The target was a four-helix bundle protein from an unclassified member of the Planctomycetota, possibly a single domain of a larger chain.

Target sequence: MSGTSYRDLEVWQSSMDLAVECYNLTKEIPQGENDALAGQLQRTAASIPATIAKGQAMQNPKEFFNHLSIANGSVAELETYLQIAERLDYIDSDHIKQLKQKAETIAASISRLQKPFADKIQQ

Starting minibinder, 67 residues: EVSLVPQMDVVFPFMEQLVDDDDEMEELAELYIKEHDGDGDSPEGKKVRKVIKERLKRRNDDDDDDD

Computed backbone of the complex, before any changes:
């Protein structure tokens, strides 16, 4: 009953949830201060599921693999912004820990999807 | 609902584009199972392995007349 759609990828589903949580998180950042940080958090968080979806939709295994690598880079970028927000005391540390753990799980899931393709893509 | 079978259905067409031969398809499928289920002995891993064999059998039936 599954489709051949990125919507059936666990990593897409999880990264969508993470992106929504990050949008809600930016409400904790003081208004008028570091609007650039809130914007970067939102943009980077949304880019993770968007990049996964784009890669799958191109229907090309090399493009899928490459877009998964790009999405993984965006996960690391997001973690960096979360850490900055925590060090500035803009966001509750327990909330940050929760989101960083979800980001790490997503990065691991991206890697697990890439591994079956790695040797065939390299050649 | 979050199961390995629907996700495998998304990646299977990419595997088909990378390799053509059933042995290589089974090799890629075993790598997928190993990464998502370790030894593949869980109920989820066994379901994925069964689905892959059924899809390869169906693909071969379309190419060959024997069933």
């Amino acid at each position: 009953m599954s489709g051949t759609s990125y919507r059936d990828l666990e990593v897409w589903q999880s990264s969508m949830d993470l992106a929504v949580e990050c949008y809600n998180l930016t409400k904790e950042i003081p208004q008028g201060e570091n609007d650039a940080l809130a914007g970067q958090l939102q943009r980077t968080a949304a880019s993770i599921p968007a990049t996964i979806a784009k890669g799958q939709a191109m229907q090309n295994p090399k493009e899928f693999f490459n877009h998964l690598s790009i999405a993984n880079g965006s996960v690391a970028e997001l973690e960096t912004y979360l850490q900055i927000a925590e060090r500035l005391d803009y966001i509750d540390s327990d909330h940050i820990k929760q989101l960083k753990q979800k980001a790490e799980t997503i990065a691991a899931s991206i890697s697990r999807l890439q591994k079956p393709f790695a040797d065939k893509i390299q050649q | 609902e979050v199961s390995l079978v629907p996700q495998m259905d998304v990646v299977f067409p990419f595997m088909e584009q990378l390799v053509d031969d059933d042995d290589e398809m089974e090799e890629l499928a075993e790598l997928y199972i190993k990464e998502h289920d370790g030894d593949g002995d869980s109920p989820e891993g066994k379901k994925v392995r069964k689905v892959i064999k059924e899809r390869l059998k169906r693909r071969n039936d379309d190419d060959d007349d024997d069933d």

The site comprised a largely polar stretch from T4 to Q13, a patch from Q56 to F64, and a helix from R112 to I121, where L113, P116 and F117 lay among basic residues. Binder helix 1 reached all three regions, and helix 2 lay against the last. All structures were computed, and every effect on binding came from calculation rather than experiment. Mutations refer to the binder, and each mutant was compared with the parent sequence, the best design up to that point.

## Mutant 1: E24D/Y32L

With E24D/Y32L, predicted binding held steady. In helix 2, the shorter aspartate lost the salt bridge to target K120, while leucine rested against target P116, which tyrosine had only grazed. Either the salt bridge contributed little or the changes offset each other. Neither mutation was kept.

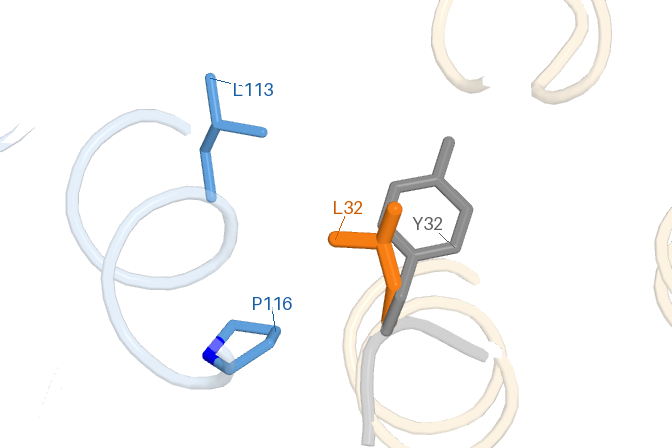
Y32L near target L113 and P116, with the old side chain in gray, the new one in orange and target residues in blue. Throughout, dashed lines are the polar contacts of just the one model drawn; the text follows the consensus of the predictions, so the two can differ.

## Mutant 2: P6A/H36V

Taken as a pair, P6A/H36V appeared to favor predicted binding. Alanine preserved the contact with target D8 and may have suited helix 1 better than proline. In helix 2, valine gave up the histidine's contacts with target R112 and L113, while binder Y32 settled against target P116. The contacts did not clearly explain the gain. Both mutations were carried forward.

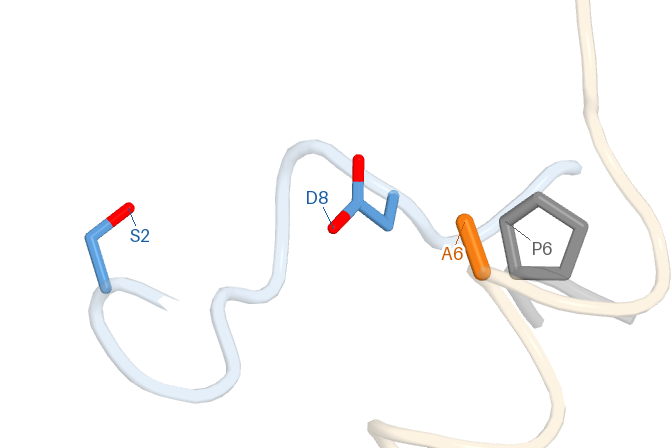
P6A beside target S2 and D8.

## Mutant 3: F14D/R58K

When F14D/R58K was introduced, the predicted verdict was severe impairment, and the binder could not be placed reliably. Binder F14 in helix 1 had nestled among target Q56, Q59, N60, P61 and F64, whereas R58 in helix 3 had no persistent contact. Replacing a well-packed ring with a small charged group, which is costly to bury, was the likelier cause. The parent sequence was retained.

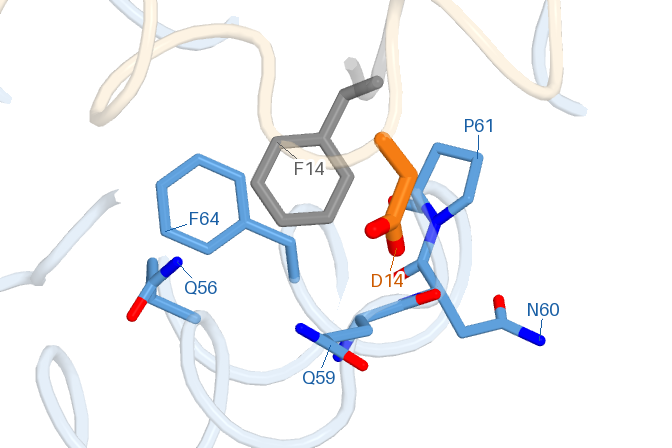
F14D laid onto the pose of the parent sequence, among target Q56, Q59, N60, P61 and F64.

## Mutant 4: M15F/Y32G

Swapping in M15F/Y32G gave a weaker predicted binder. Phenylalanine in helix 1 kept the methionine's contact with target F117 and also reached P116. Glycine, however, removed most of the tyrosine's packing against target L113 and P116, and may also have loosened helix 2. The pair was discarded.

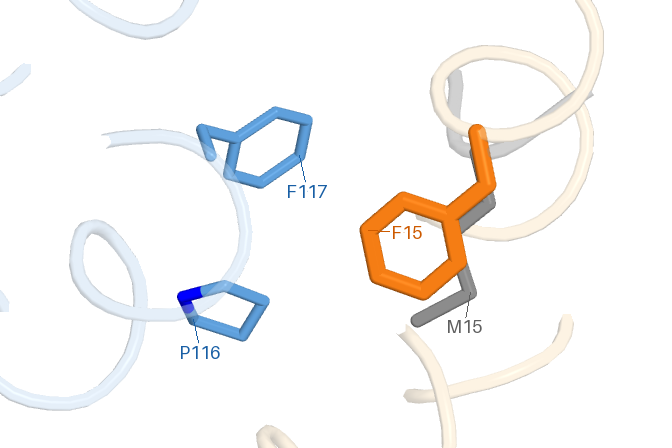
M15F beside target P116 and F117.

## Mutant 5: Q17N/L18N

Once Q17N/L18N was introduced, the binder was predicted to be far weaker, with no dependable bound arrangement. In helix 1, Q17 had hydrogen-bonded to the backbone of target Q59, and L18 had lain against target P61, F117, K120 and I121. Asparagine is shorter than glutamine and much more polar than leucine, so it probably served this largely nonpolar surface poorly. Neither mutation was kept.

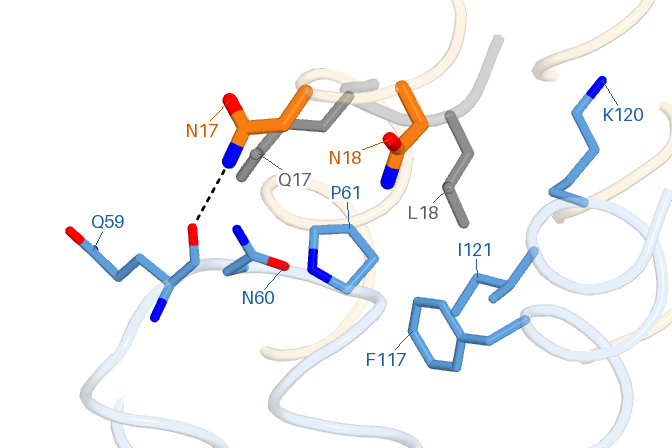
Q17N/L18N near target Q59, P61, F117, K120 and I121.

## Mutant 6: L28I/E35R

With L28I/E35R, predicted binding weakened sharply. In helix 2, isoleucine kept contact with target P116 but lost F117. Arginine forfeited the glutamate's salt bridge to target K115 and placed a positive charge against both R112 and K115. Repulsion was a plausible cause, although poorer packing could have contributed. The parent sequence stood.

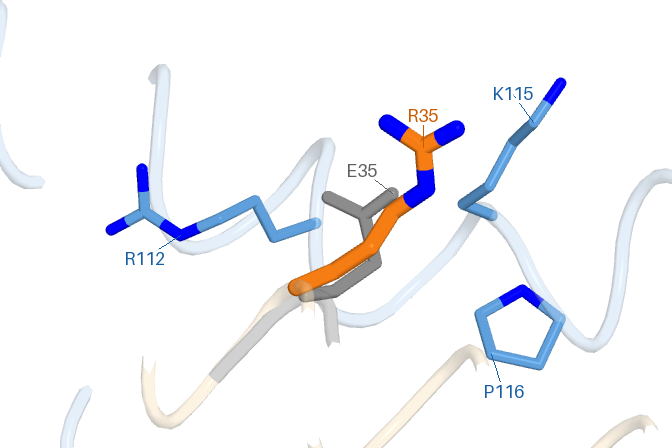
E35R facing target R112, K115 and P116.

## Mutant 7: Q7R/D9Y

Taken together, Q7R/D9Y appeared to disfavor binding strongly in the prediction, which yielded no reliable placement. In helix 1, Q7 had touched target L9 and hydrogen-bonded to the backbone of target E10, while D9 had merely brushed target T4. Arginine may have been unable to reproduce that bond, but its effect was not isolated. Both mutations were dropped.

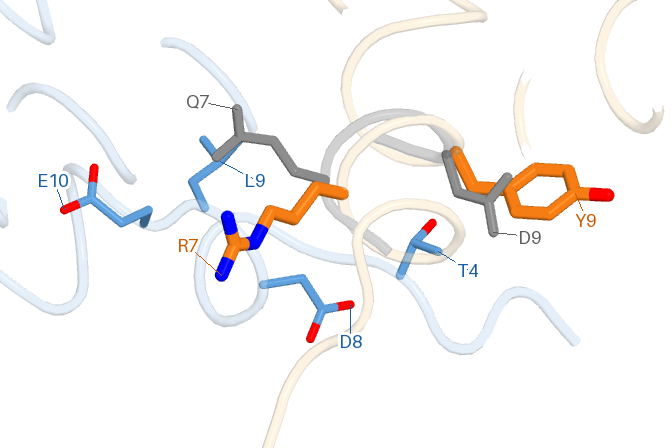
Q7R/D9Y near target T4, D8, L9 and E10.

## Mutant 8: E1Y/A6D/P13Y/L28Y

When E1Y/A6D/P13Y/L28Y was introduced, the computed result was impaired binding. Binder Y1 made no lasting contact, Y13 reached target T4 and Q59, and Y28 exchanged target F117 for K120. Binder D6 sat close to the like charge of target D8, and Q17 lost its hydrogen bond to the target backbone. These costs may have outweighed the added packing, and the set was discarded.

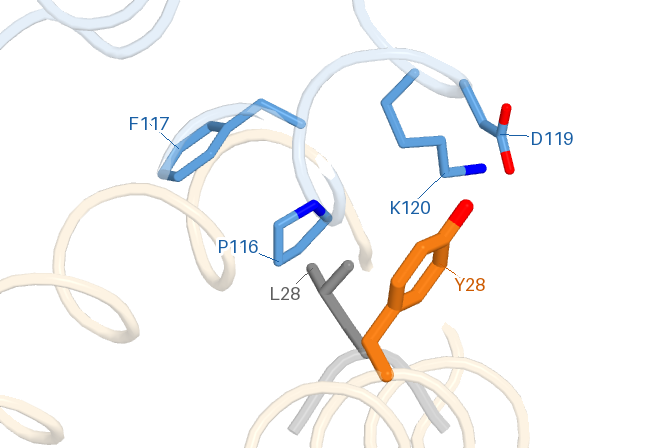
L28Y near target P116, F117, D119 and K120.

## Mutant 9: M15F/V51A

Swapping in M15F/V51A produced a stronger predicted binder, which became the parent sequence. Phenylalanine again spanned target P116 and F117, whose rings are good partners for an aromatic side chain. Position 51 in helix 3 had no persistent target contact before or after. This suggested that F15 helped and that Y32G had been the liability in mutant 4, though an indirect benefit from V51A remained possible.

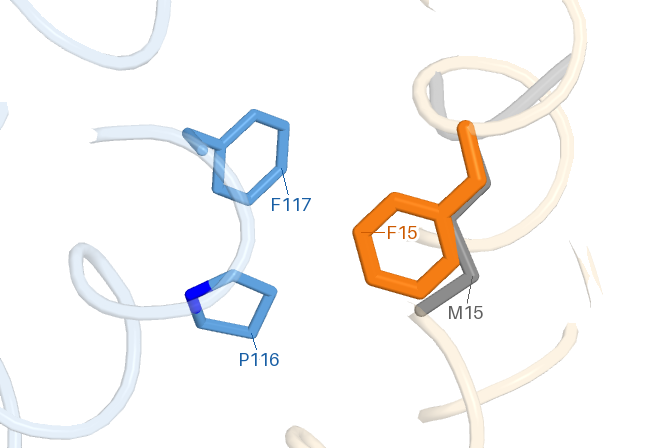
M15F against target P116 and F117.

## Mutant 10: E1R/Q17V

Once E1R/Q17V was introduced, modelled binding was neither tighter nor weaker. The previously free N-terminal residue gained a hydrogen bond to target Q13 and a salt bridge to target D17. Binder V17 still touched target P61 but lost the bond to the Q59 backbone. Gains and losses may have cancelled, and the parent sequence was unchanged.

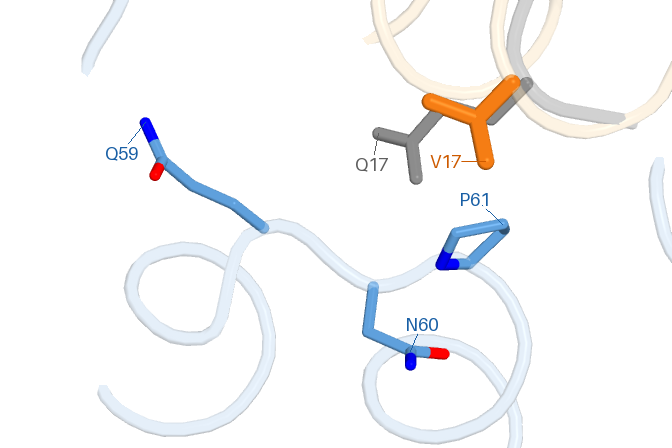
Q17V beside target Q59, N60 and P61.

## Mutant 11: D9T/V11W/E24W/A51W

With D9T/V11W/E24W/A51W, predicted binding fell steeply, and no trustworthy complex emerged. Binder D9 had touched target T4, V11 had skimmed target L9 and L113, and E24 had paired with target K120, while A51 had no stable partner on the target. The bulky tryptophans may have crowded the interface or disturbed the binder's fold, but no single cause could be assigned. None of the mutations was kept.

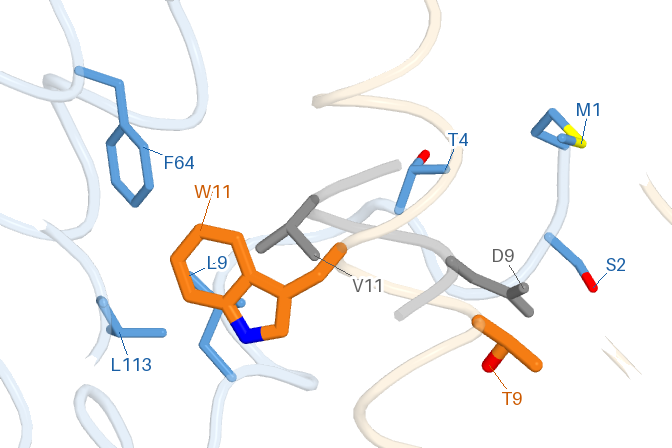
D9T/V11W near target T4, L9, F64 and L113.

## Mutant 12: E1S/E26I

Taken as a pair, E1S/E26I appeared to favor modelled binding, and both were carried forward. Serine only brushed target E10, and position 26 in helix 2 stayed off the interface. Elsewhere, binder V2 gained a backbone hydrogen bond to target E10, and V10 reached target D8. Removing a negative charge may have let the N-terminus settle against this acidic stretch.

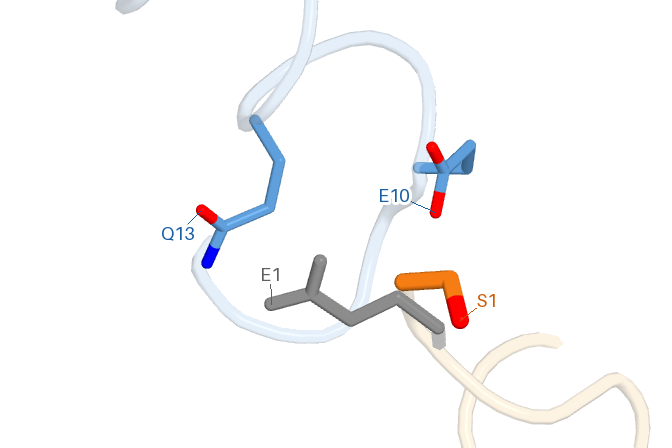
E1S near target E10 and Q13.

## Mutant 13: L18A/E24V

When L18A/E24V was introduced, the prediction was a large impairment. Alanine touched target P61 and I121 but lost the leucine's contacts with F117 and K120. Valine reached target K120 without a salt bridge. Because losing that bridge had been tolerated in mutant 1, the missing leucine bulk was the likelier cause. The parent sequence was retained.

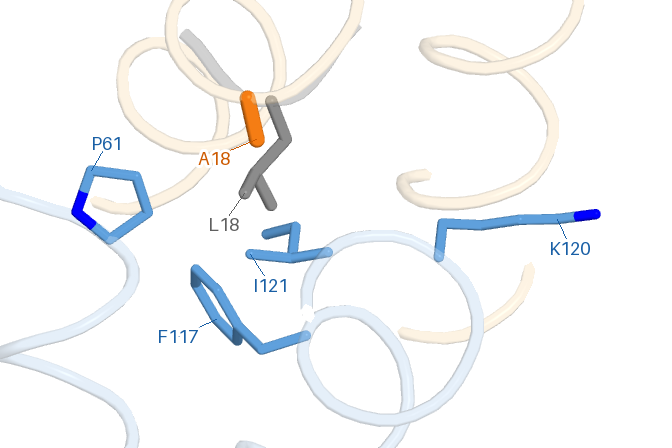
L18A among target P61, F117, K120 and I121.

## Mutant 14: V2Y/F15W

Swapping in V2Y/F15W left a weaker predicted binder. In the N-terminal loop, tyrosine leaned on target E10 but lost the valine's backbone hydrogen bond to it and the contact with target D8. Tryptophan met the same target residues as phenylalanine, P116 and F117. Either larger ring may have shifted the fit, and neither was kept.

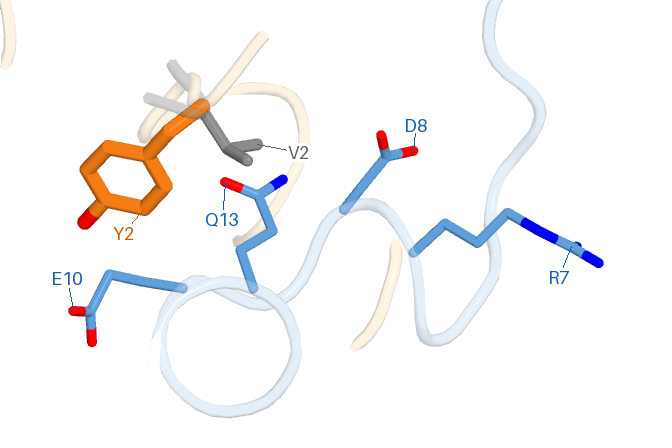
V2Y near target R7, D8, E10 and Q13.

## Mutant 15: F15H/L28N

Once F15H/L28N was introduced, the binder became much weaker in the prediction. Histidine remained against target P116 and F117, while asparagine lost the leucine's contact with target K120 and scarcely reached P116. Both mutations put polar groups beside a hydrophobic patch, probably making it less favorable to bury. The pair was discarded.

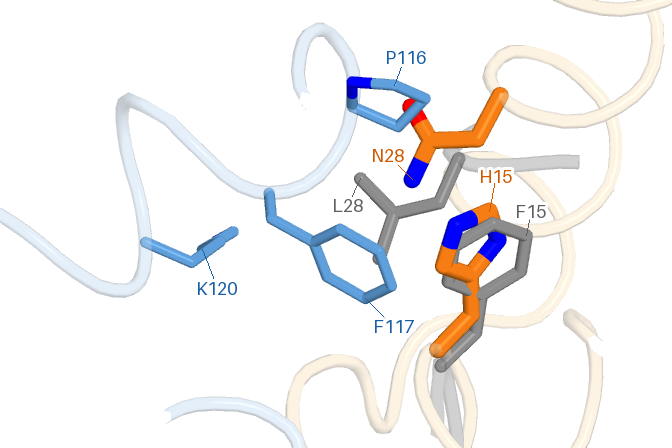
F15H/L28N near target P116, F117 and K120.

## Mutant 16: V10G/L31F

With V10G/L31F, computed binding weakened greatly. Valine in helix 1 had fitted among target S5, D8, L9 and Q56, whereas glycine offered only a backbone hydrogen bond to Q56. Position 31 in helix 2 touched target P116 with either side chain. Lost packing and greater flexibility at binder position 10 seemed the likelier explanation. The parent sequence stood.

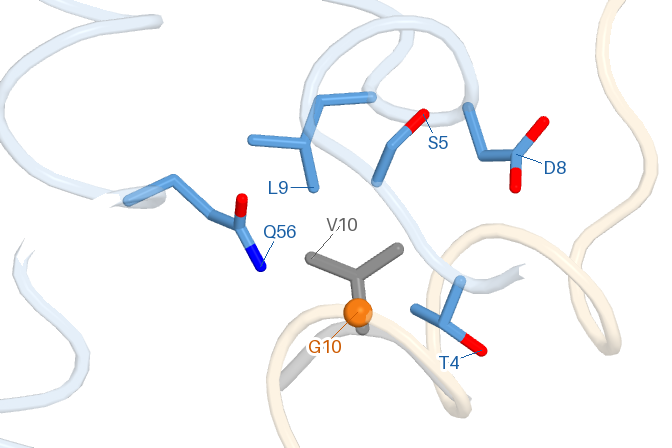
V10G among target T4, S5, D8, L9 and Q56.

## Mutant 17: V2I/Y32F/D37G/D64A

Taken together, V2I/Y32F/D37G/D64A appeared to favor predicted binding. Isoleucine preserved the valine's interactions and added packing against target E10 and Q13. Phenylalanine covered target L113 and P116 as tyrosine had, but without a polar hydroxyl. Binder positions 37 and 64 stayed off the interface, while V11 and V36 gained contact with target F117 and L113, respectively. Better nonpolar packing may have been responsible, although no mutation was isolated. All four were carried forward.

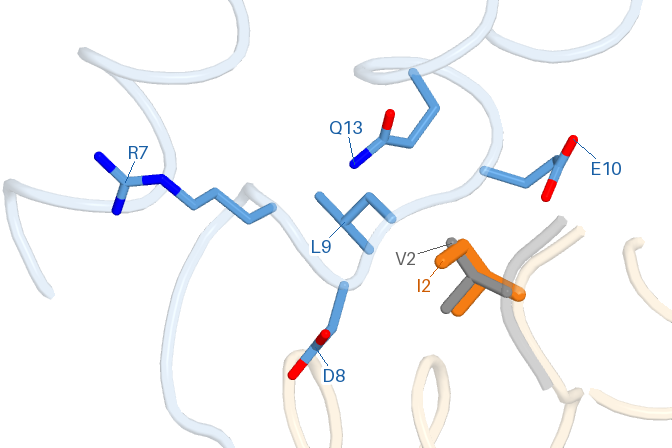
V2I beside target D8, E10 and Q13.

## Mutant 18: D9R/V10F

When D9R/V10F was introduced, the predicted verdict was impairment. Arginine made only glancing contact with target T4, where aspartate had made none that lasted. Phenylalanine reached target Y6 and F64 but lost D8. Its wider reach suggested no obvious cause, though the ring may have been too large to fit comfortably. Neither mutation was kept.

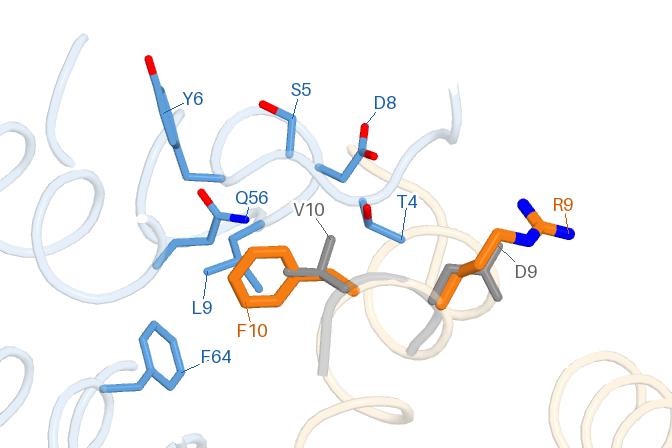
D9R/V10F near target T4, Y6, D8, L9, Q56 and F64.

## Final design and target preferences

Mutant 17 was the best design and was predicted to bind far better than the starting sequence, with a confidently modelled interface. It carried E1S/V2I/P6A/M15F/E26I/Y32F/H36V/D37G/V51A/D64A.

Final sequence: SISLVAQMDVVFPFFEQLVDDDDEMIELAELFIKEVGGDGDSPEGKKVRKAIKERLKRRNDDDADDD

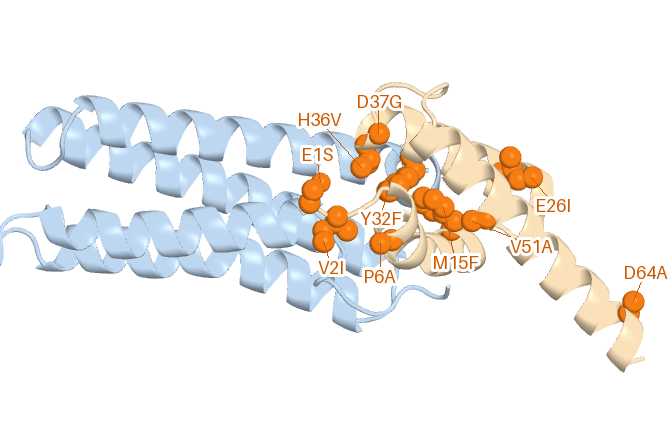
The final complex, with the target in pale blue, the binder in pale orange and side chains that differ from the start as orange spheres.

Because mutations always came in groups, preferences at single positions were inferred. The predictions favored a hydrophobic face on binder helix 1: a compact valine at 10 against target L9 and Q56, phenylalanine at 14 in the Q56 to F64 patch, phenylalanine at 15 over P116 and F117, and leucine at 18 between P61 and F117. On helix 2, they favored L28, L31 and F32 along target L113, P116 and K120, with an acidic E35 facing target R112 and K115. Near the binder's N-terminus, an uncharged first residue, an aliphatic residue at 2 and glutamine at 7 suited the surface and backbone around target E10. The polar bonds of binder Q17 and E24 seemed replaceable when other contacts were gained.

The predictions disfavored mutants with polar or charged residues at binder positions 14, 15, 18 or 28, glycine at 10 or 32, alanine at 18, or oversized rings at 2, 10, 11 or 15. They also disfavored those that brought like charges together, with an acid at 6 beside target D8 or a base at 35 beside target R112 and K115.